# Swapping side chains on a minibinder for a cupin protein

The target is a cupin type-2 domain-containing protein from Chloroflexota.

Target sequence: MPTMQYVRREQSARARSESDIFIGQVSSQMLNANPQYRVSEVAFSAGGRTKWHTHTFHQVLVITEGRGVVATEDEERHVTPGDVLYIEPGTRHWHGAEPDAAMTHLSLNGEGETSW

Starting binder: QKSKFSAEELAKVIESMAEKYDENGNTEIAKELREAAKNAGGSSKELFATLLQFYAKYPKEFRKAAKEADENIKKLLKQILASMV

A model of the two together, with the target as the first chain:
Amino acid sequence: MPTMQYVRREQSARARSESDIFIGQVSSQMLNANPQYRVSEVAFSAGGRTKWHTHTFHQVLVITEGRGVVATEDEERHVTPGDVLYIEPGTRHWHGAEPDAAMTHLSLNGEGETSW
Amino acid sequence: QKSKFSAEELAKVIESMAEKYDENGNTEIAKELREAAKNAGGSSKELFATLLQFYAKYPKEFRKAAKEADENIKKLLKQILASMV
């Protein structure tokens, strides 16, 4: 039966992320998941970031707060709220906050795998 | 590092989480999780999504259970949750 699932973004629901894909302080909240995609919020403290990684899935990042960087092997893009980035499957990239500012984004990730 | 898991691995993680929910007094969450896992029918994609749906729905209870899991399950959870990146 079709239905609607509701979760509110809220800072108190974020948890420190324990994965070794992260450098510095990163926290997150799972917002929605199904077999085809997942949506999460990821918050980076100043200087926090991911390591270089790839996904087998399509990814959209929506920058909602602060200032950050999204980088591929060929480009380093400084990002601010309102920016939307599409990362093609297989693209080596990293993302995170600026050294002097925090950053928060949503991740809309398709089904598949991450390698780092 | 990988984020691909067999249905067997995911089922083990899910049962470990359900056991921790029971130990923590969250018996209705445990029952709900076991029923959802049964309905997933052995599909790794559905089991993966079920685990993340419970994290979304019950974030505090999920985090407590995950902290209390044995080291093997904790390692798998860290890899599974990397998909949130």

All structures and outcomes here are computed from models of the interface, not measured.

## Y55W

Q: The binder's Tyr55, in helix 3, rests against the target's Met30. What does tryptophan do here?

A: Computed binding goes up, and this candidate becomes the running best. Trp55 keeps Met30 and also reaches target Ser28, which binder Met84 releases. The larger ring probably covers this patch more fully.

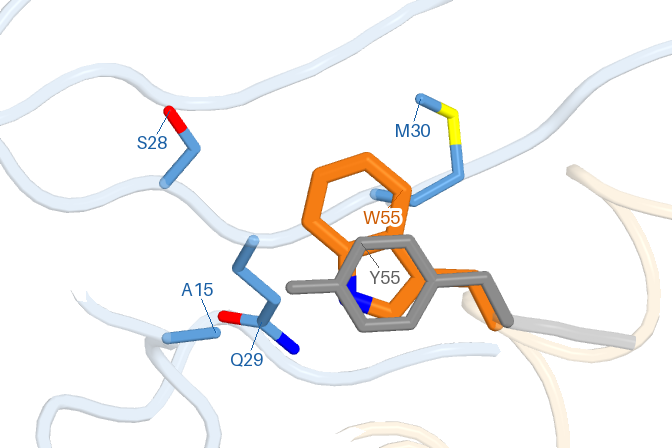
Y55W near target Ser28 and Met30, with the old side chain gray, the new one orange and target residues blue. Here and below, any dashes link polar atoms that lie close in one sampled model; a bond that most other predictions lack is treated as absent in the text.

## A82V

Q: In helix 5, binder Ala82 touches target Trp116. Does valine's extra bulk matter?

A: Predicted binding holds steady, so alanine stays. Valine adds target Ile21, but binder Val85 loses target His53, perhaps cancelling the gain.

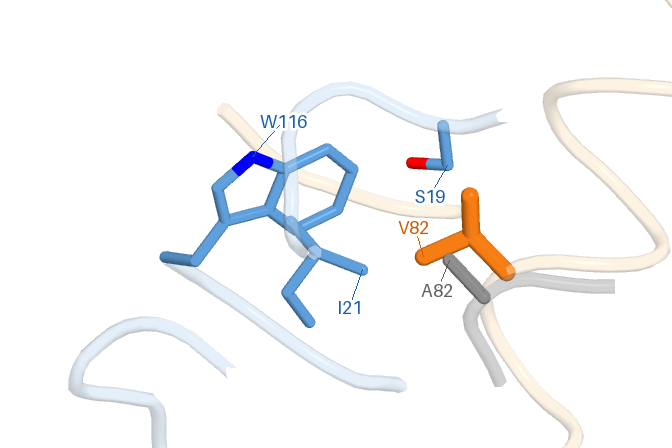
A82V beside target Ile21 and Trp116.

## E46L and Q53R

Q: Binder Glu46 lies against target Pro35, and binder Gln53 hydrogen-bonds to the backbone of target Ala33. How do leucine and arginine compare?

A: The pair is predicted to diminish binding and is dropped. Leu46 still meets Pro35, but Arg53 only grazes target Gln5 and Ala33. The missing hydrogen bond may be the cost.

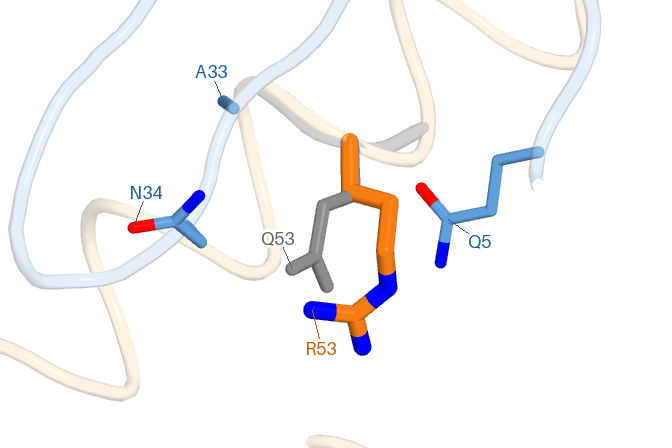
Q53R near target Gln5 and Ala33.

## Q1N and S3T

Q: In the binder's opening loop, Gln1 hydrogen-bonds to target Asp20 and Trp116, and Ser3 to target Thr114. What follows from asparagine and threonine?

A: This candidate is predicted to bind more tightly and becomes the running best. The backbone pairing survives, although Asn1 loses the bond to Asp20. Thr3 now nestles against Thr114 and Trp116, so its added methyl group may help, but neither swap is tested alone.

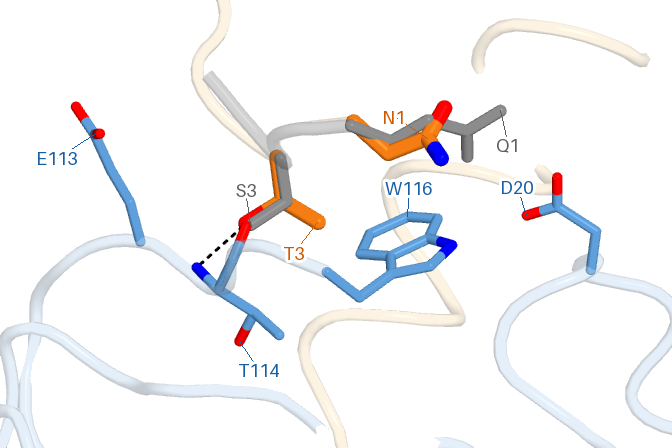
Q1N and S3T with target Asp20, Thr114 and Trp116.

## A56S

Q: Binder Ala56, in helix 3, sits against target Met30 and Leu31. What if it gains a hydroxyl?

A: Computed binding goes down, and alanine stays. Serine hydrogen-bonds to the backbone of both residues, but those bonds may not repay the cost of stripping water from a polar group.

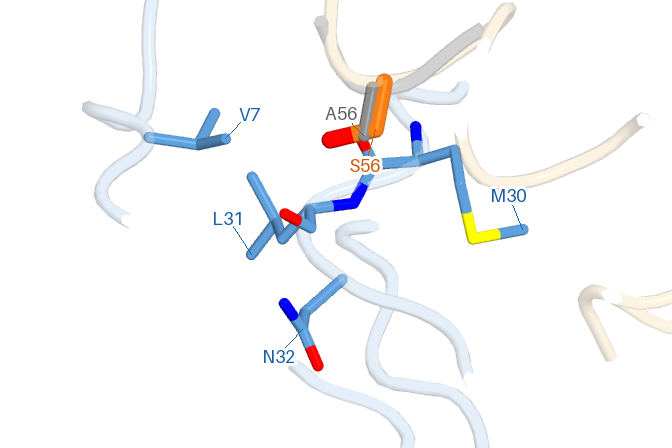
A56S beside target Met30 and Leu31.

## K2R, E46M and A56M

Q: Binder Lys2 brushes the target's tail, Glu46 meets target Pro35, and Ala56 meets target Met30 and Leu31. How do an arginine and two methionines fare?

A: They are predicted to diminish binding sharply and are discarded. Arg2 remains peripheral, and Met46 makes no lasting contact. Met56 adds target Val7 and Asn32, but binder Gln53 loses its backbone bond to the target. Bulk at 56 may push the helix out of place.

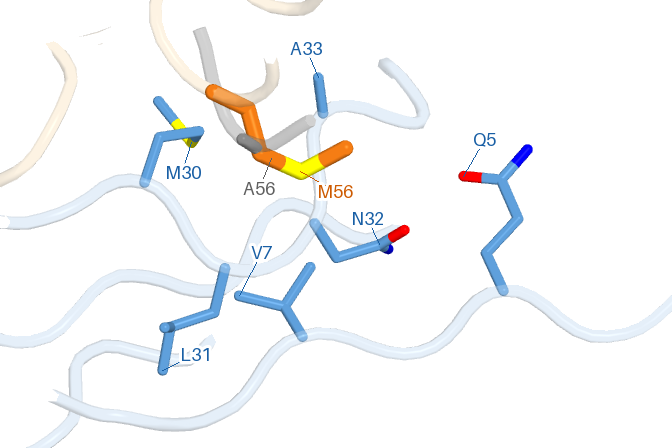
A56M among target Val7, Met30, Leu31 and Asn32.

## L81E

Q: Binder Leu81, in helix 5, has no consistent partner on the target. What does glutamate change?

A: Computed binding is about the same, so leucine remains. Glu81 hydrogen-bonds to target Ser17 and the backbone of Glu18 and Ser19, bonds that may merely replace those made with water.

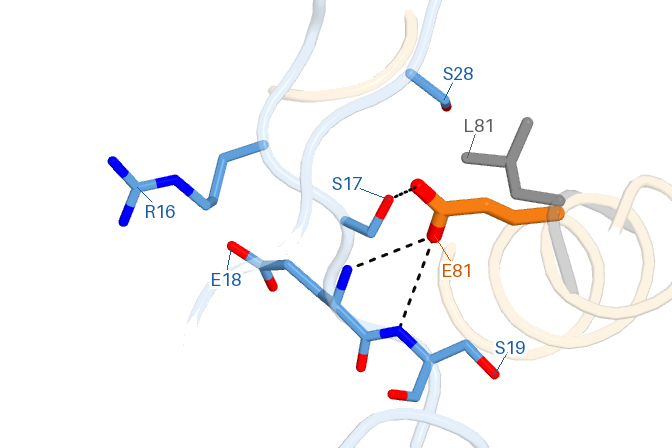
L81E near target Ser17, Glu18 and Ser19.

## A49K, Q53Y and R63E

Q: Binder Ala49 touches target Asn34 and Pro35. Binder Gln53 bonds to the target backbone at Ala33, as binder Arg63 does at Ser12 and Arg14. What happens with lysine, tyrosine and glutamate?

A: The candidate is predicted to bind far more weakly and is set aside. Lys49 trades Asn34 for Ala33, while Tyr53 and Glu63 stay in contact without those hydrogen bonds. Glutamate cannot donate to a backbone carbonyl, which plausibly contributes.

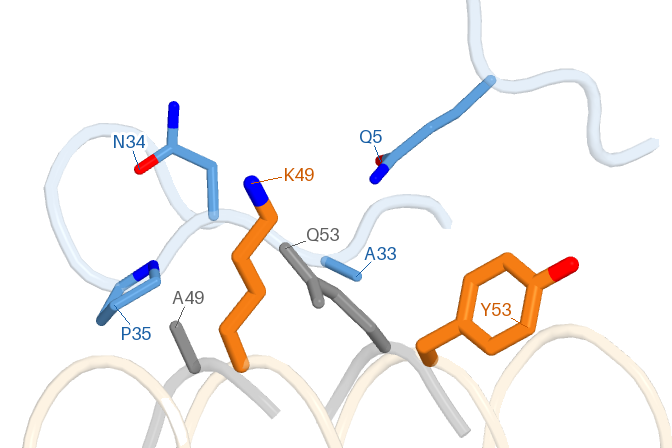
A49K and Q53Y along target Ala33, Asn34 and Pro35.

## P59K, R63L and Q79M

Q: In binder helix 4, Pro59 touches target Ala13 and Arg63 bonds to the nearby target backbone. Binder Gln79 skims target Trp116. What about lysine, leucine and methionine, respectively?

A: Computed binding goes down steeply, and the running best stands. The binder cannot be placed reliably, so no new contacts explain the result.

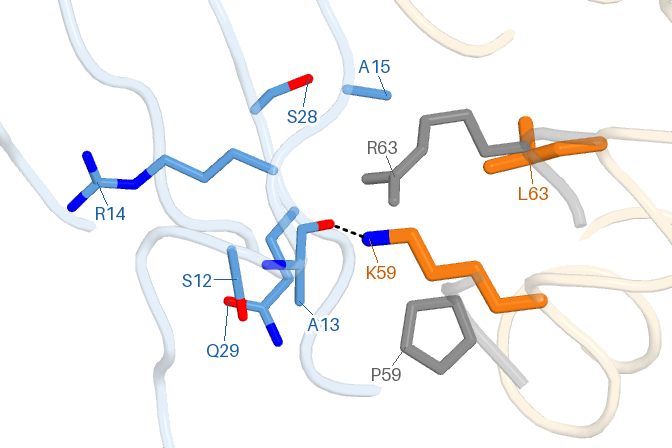
R63L and P59K near target Ser12, Ala13 and Arg14.

## E46N

Q: Binder Glu46 leans on target Pro35. Does a shorter, neutral asparagine make a difference?

A: Predicted binding hardly moves, and the swap is not kept. Asn46 only brushes Pro35, suggesting that this contact matters little.

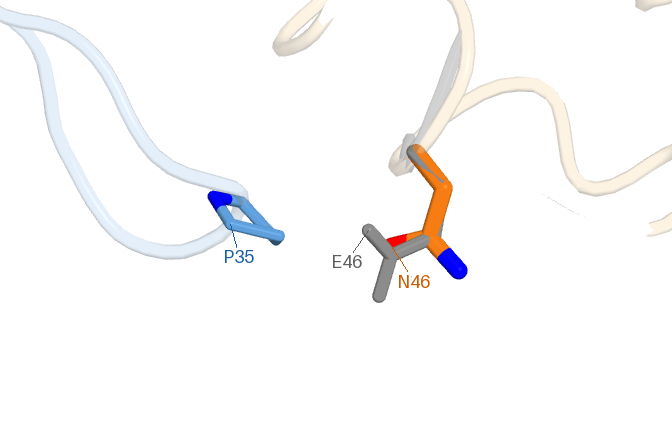
E46N beside target Pro35.

## N1V, L52M and S83N

Q: Binder Asn1 pairs with target Trp116, Leu52 touches target Met30, Ala33 and Arg38, and the Ser83 backbone bonds to target Arg38 and Asn109. How do valine, methionine and asparagine do?

A: This candidate is predicted to bind more weakly and is dropped. Val1 preserves the pairing and Asn83 gains a bond to target Thr114, but positions 52 and 83 both lose Arg38, a possible cause.

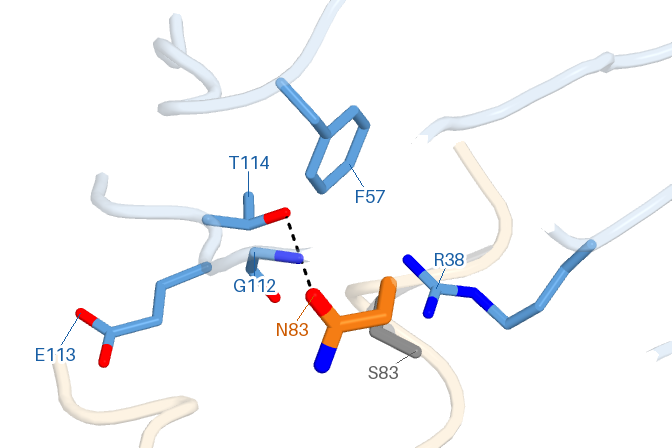
S83N near target Arg38 and Thr114.

## K78L

Q: Binder Lys78, in helix 5, lies against target Glu18. What happens when leucine removes the positive charge?

A: Computed binding stays level, leaving the running best unchanged. Leucine touches Glu18 too, so the charge probably contributes little.

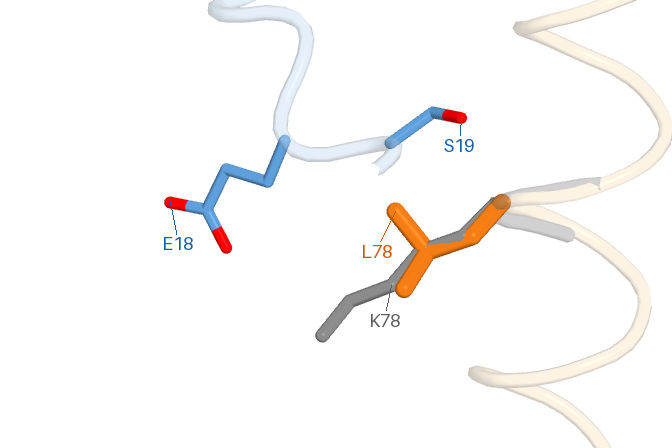
K78L beside target Glu18 and Ser19.

## K2R, F48Y and A49D

Q: Binder Lys2 grazes the target's tail, Phe48 rests on target Arg38, and Ala49 meets target Asn34 and Pro35. What do arginine, tyrosine and aspartate bring?

A: They are predicted to diminish binding greatly, and none is kept. Arg2 changes little. Asp49 forms a salt bridge with Arg38 but leaves Asn34 and Pro35, while Tyr48 scarcely reaches Arg38. The lost packing may outweigh the charge pair.

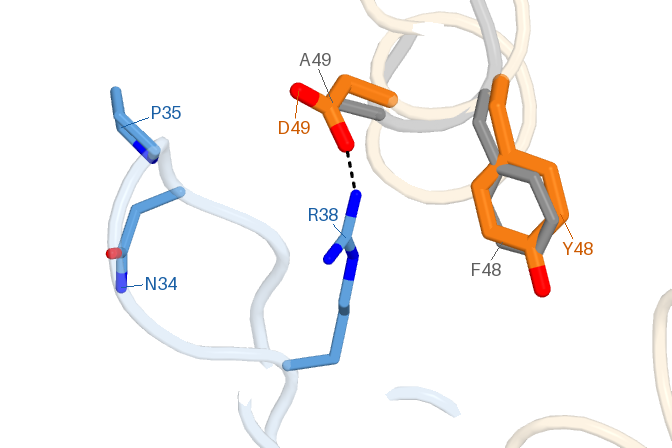
A49D and F48Y with target Asn34, Pro35 and Arg38.

## L52G, R63N and K78A

Q: Binder Leu52 contacts target Met30, Ala33 and Arg38, Arg63 bonds to target Ser12 and Arg14, and Lys78 meets target Glu18. What if all three shrink?

A: Together they are predicted to boost binding greatly, giving a new running best. Gly52 makes only faint contact, Asn63 bonds to the backbone of target Ala13, and Ala78 retains Glu18. Elsewhere, binder Gln79 settles against target Trp116, and binder Ser83 moves its backbone bond from target Asn109 to Thr114. Smaller side chains may let the binder reseat, but no single swap can take the credit.

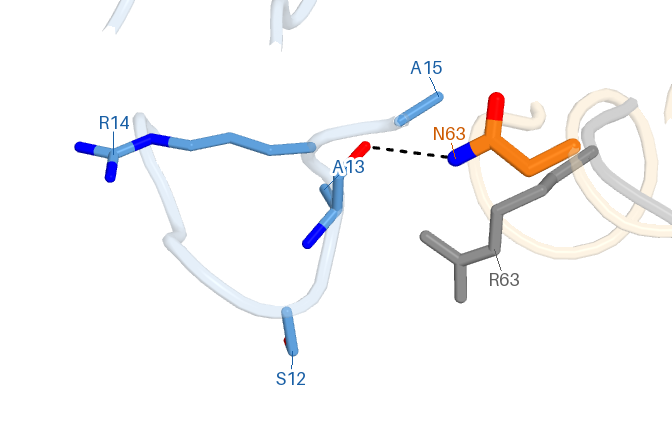
R63N alongside target Ser12, Ala13, Arg14 and Ala15.

## L47A

Q: Binder Leu47, in helix 3, makes no sustained contact with the target. Does trimming it matter?

A: Computed binding is essentially unchanged, and leucine stays. Alanine finds no partner either, so the position probably lies outside the interface.

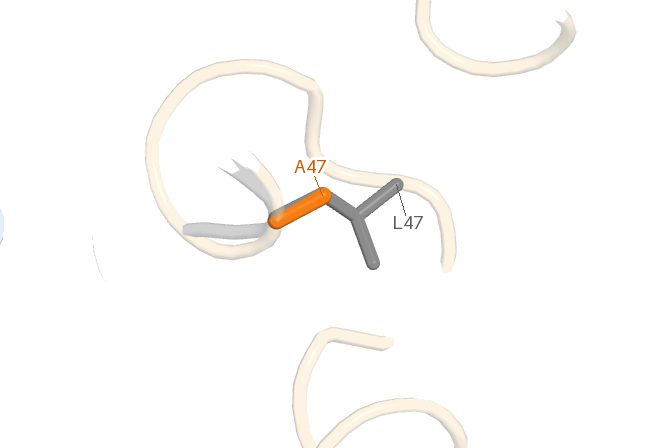
L47A, with no target residue close enough to draw.

## K45R, S83A and M84V

Q: Binder Lys45 touches target Pro35 and Glu111, and Ser83 bonds to target Thr114. Binder Met84 lies against target Met30 and Arg38, its backbone bonding to Arg38 and Asn109. What comes of arginine, alanine and valine?

A: Computed binding goes down, so the swaps are dropped. Arg45 keeps the same partners, Ala83 takes over Arg38 and Asn109, and Val84 moves to target Ser28, Ser40, Val42 and Ser107. The binder's tail appears to slide, perhaps into a poorer fit.

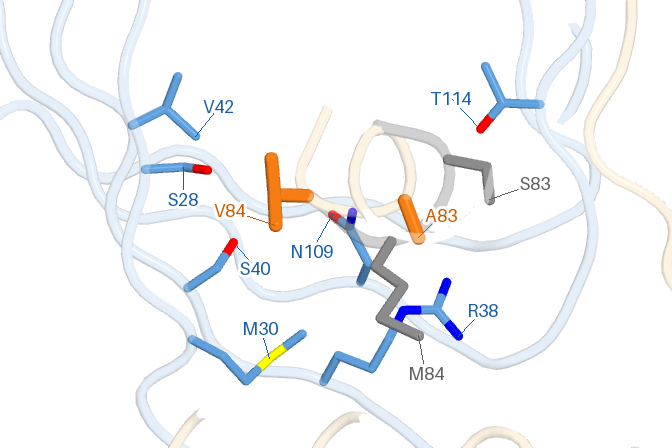
M84V and S83A near target Arg38, Ser40, Val42 and Asn109.

## The final design

The overall best carries Q1N, S3T, L52G, Y55W, R63N and K78A, and is predicted to bind far more tightly than the start.

Final binder: NKTKFSAEELAKVIESMAEKYDENGNTEIAKELREAAKNAGGSSKELFATLGQFWAKYPKEFNKAAKEADENIKKLLAQILASMV

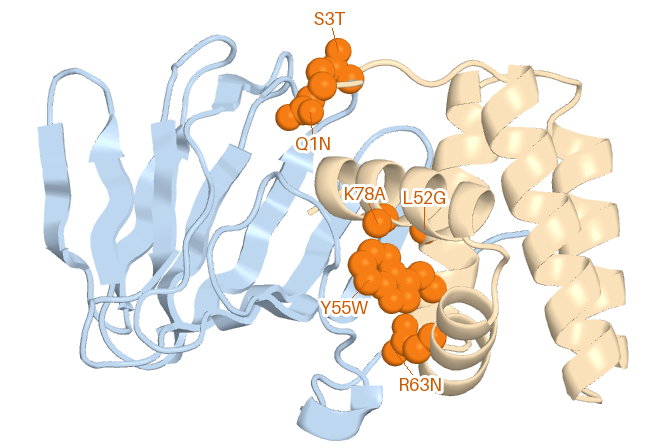
The final complex, with the target pale blue, the binder pale orange and side chains that differ from the start as orange spheres.

## What this target wants

Around the target's Met30, the predictions favor a large aromatic at binder position 55 and a small, nonpolar alanine at 56. They also favor designs with hydrogen-bond donors that reach the target backbone, as binder Gln53 and Asn63 do, and with binder Phe48 against target Arg38 and binder Ala49 against target Pro35. Binder Gly52, Asn63 and Ala78 are favored as a set, as are Asn1 and Thr3 along the target's tail, while Ser83 through Val85 supply backbone bonds. Apart from 55 and 56, these preferences rest on grouped swaps.

The predictions argue against serine at binder position 56 and, less certainly, against bulk there, charge at 49, or loss of the hydrogen bonds at 53 and 63. Single swaps at 46, 47, 78, 81 and 82 change little, and an added hydrogen bond or salt bridge does not guarantee tighter predicted binding.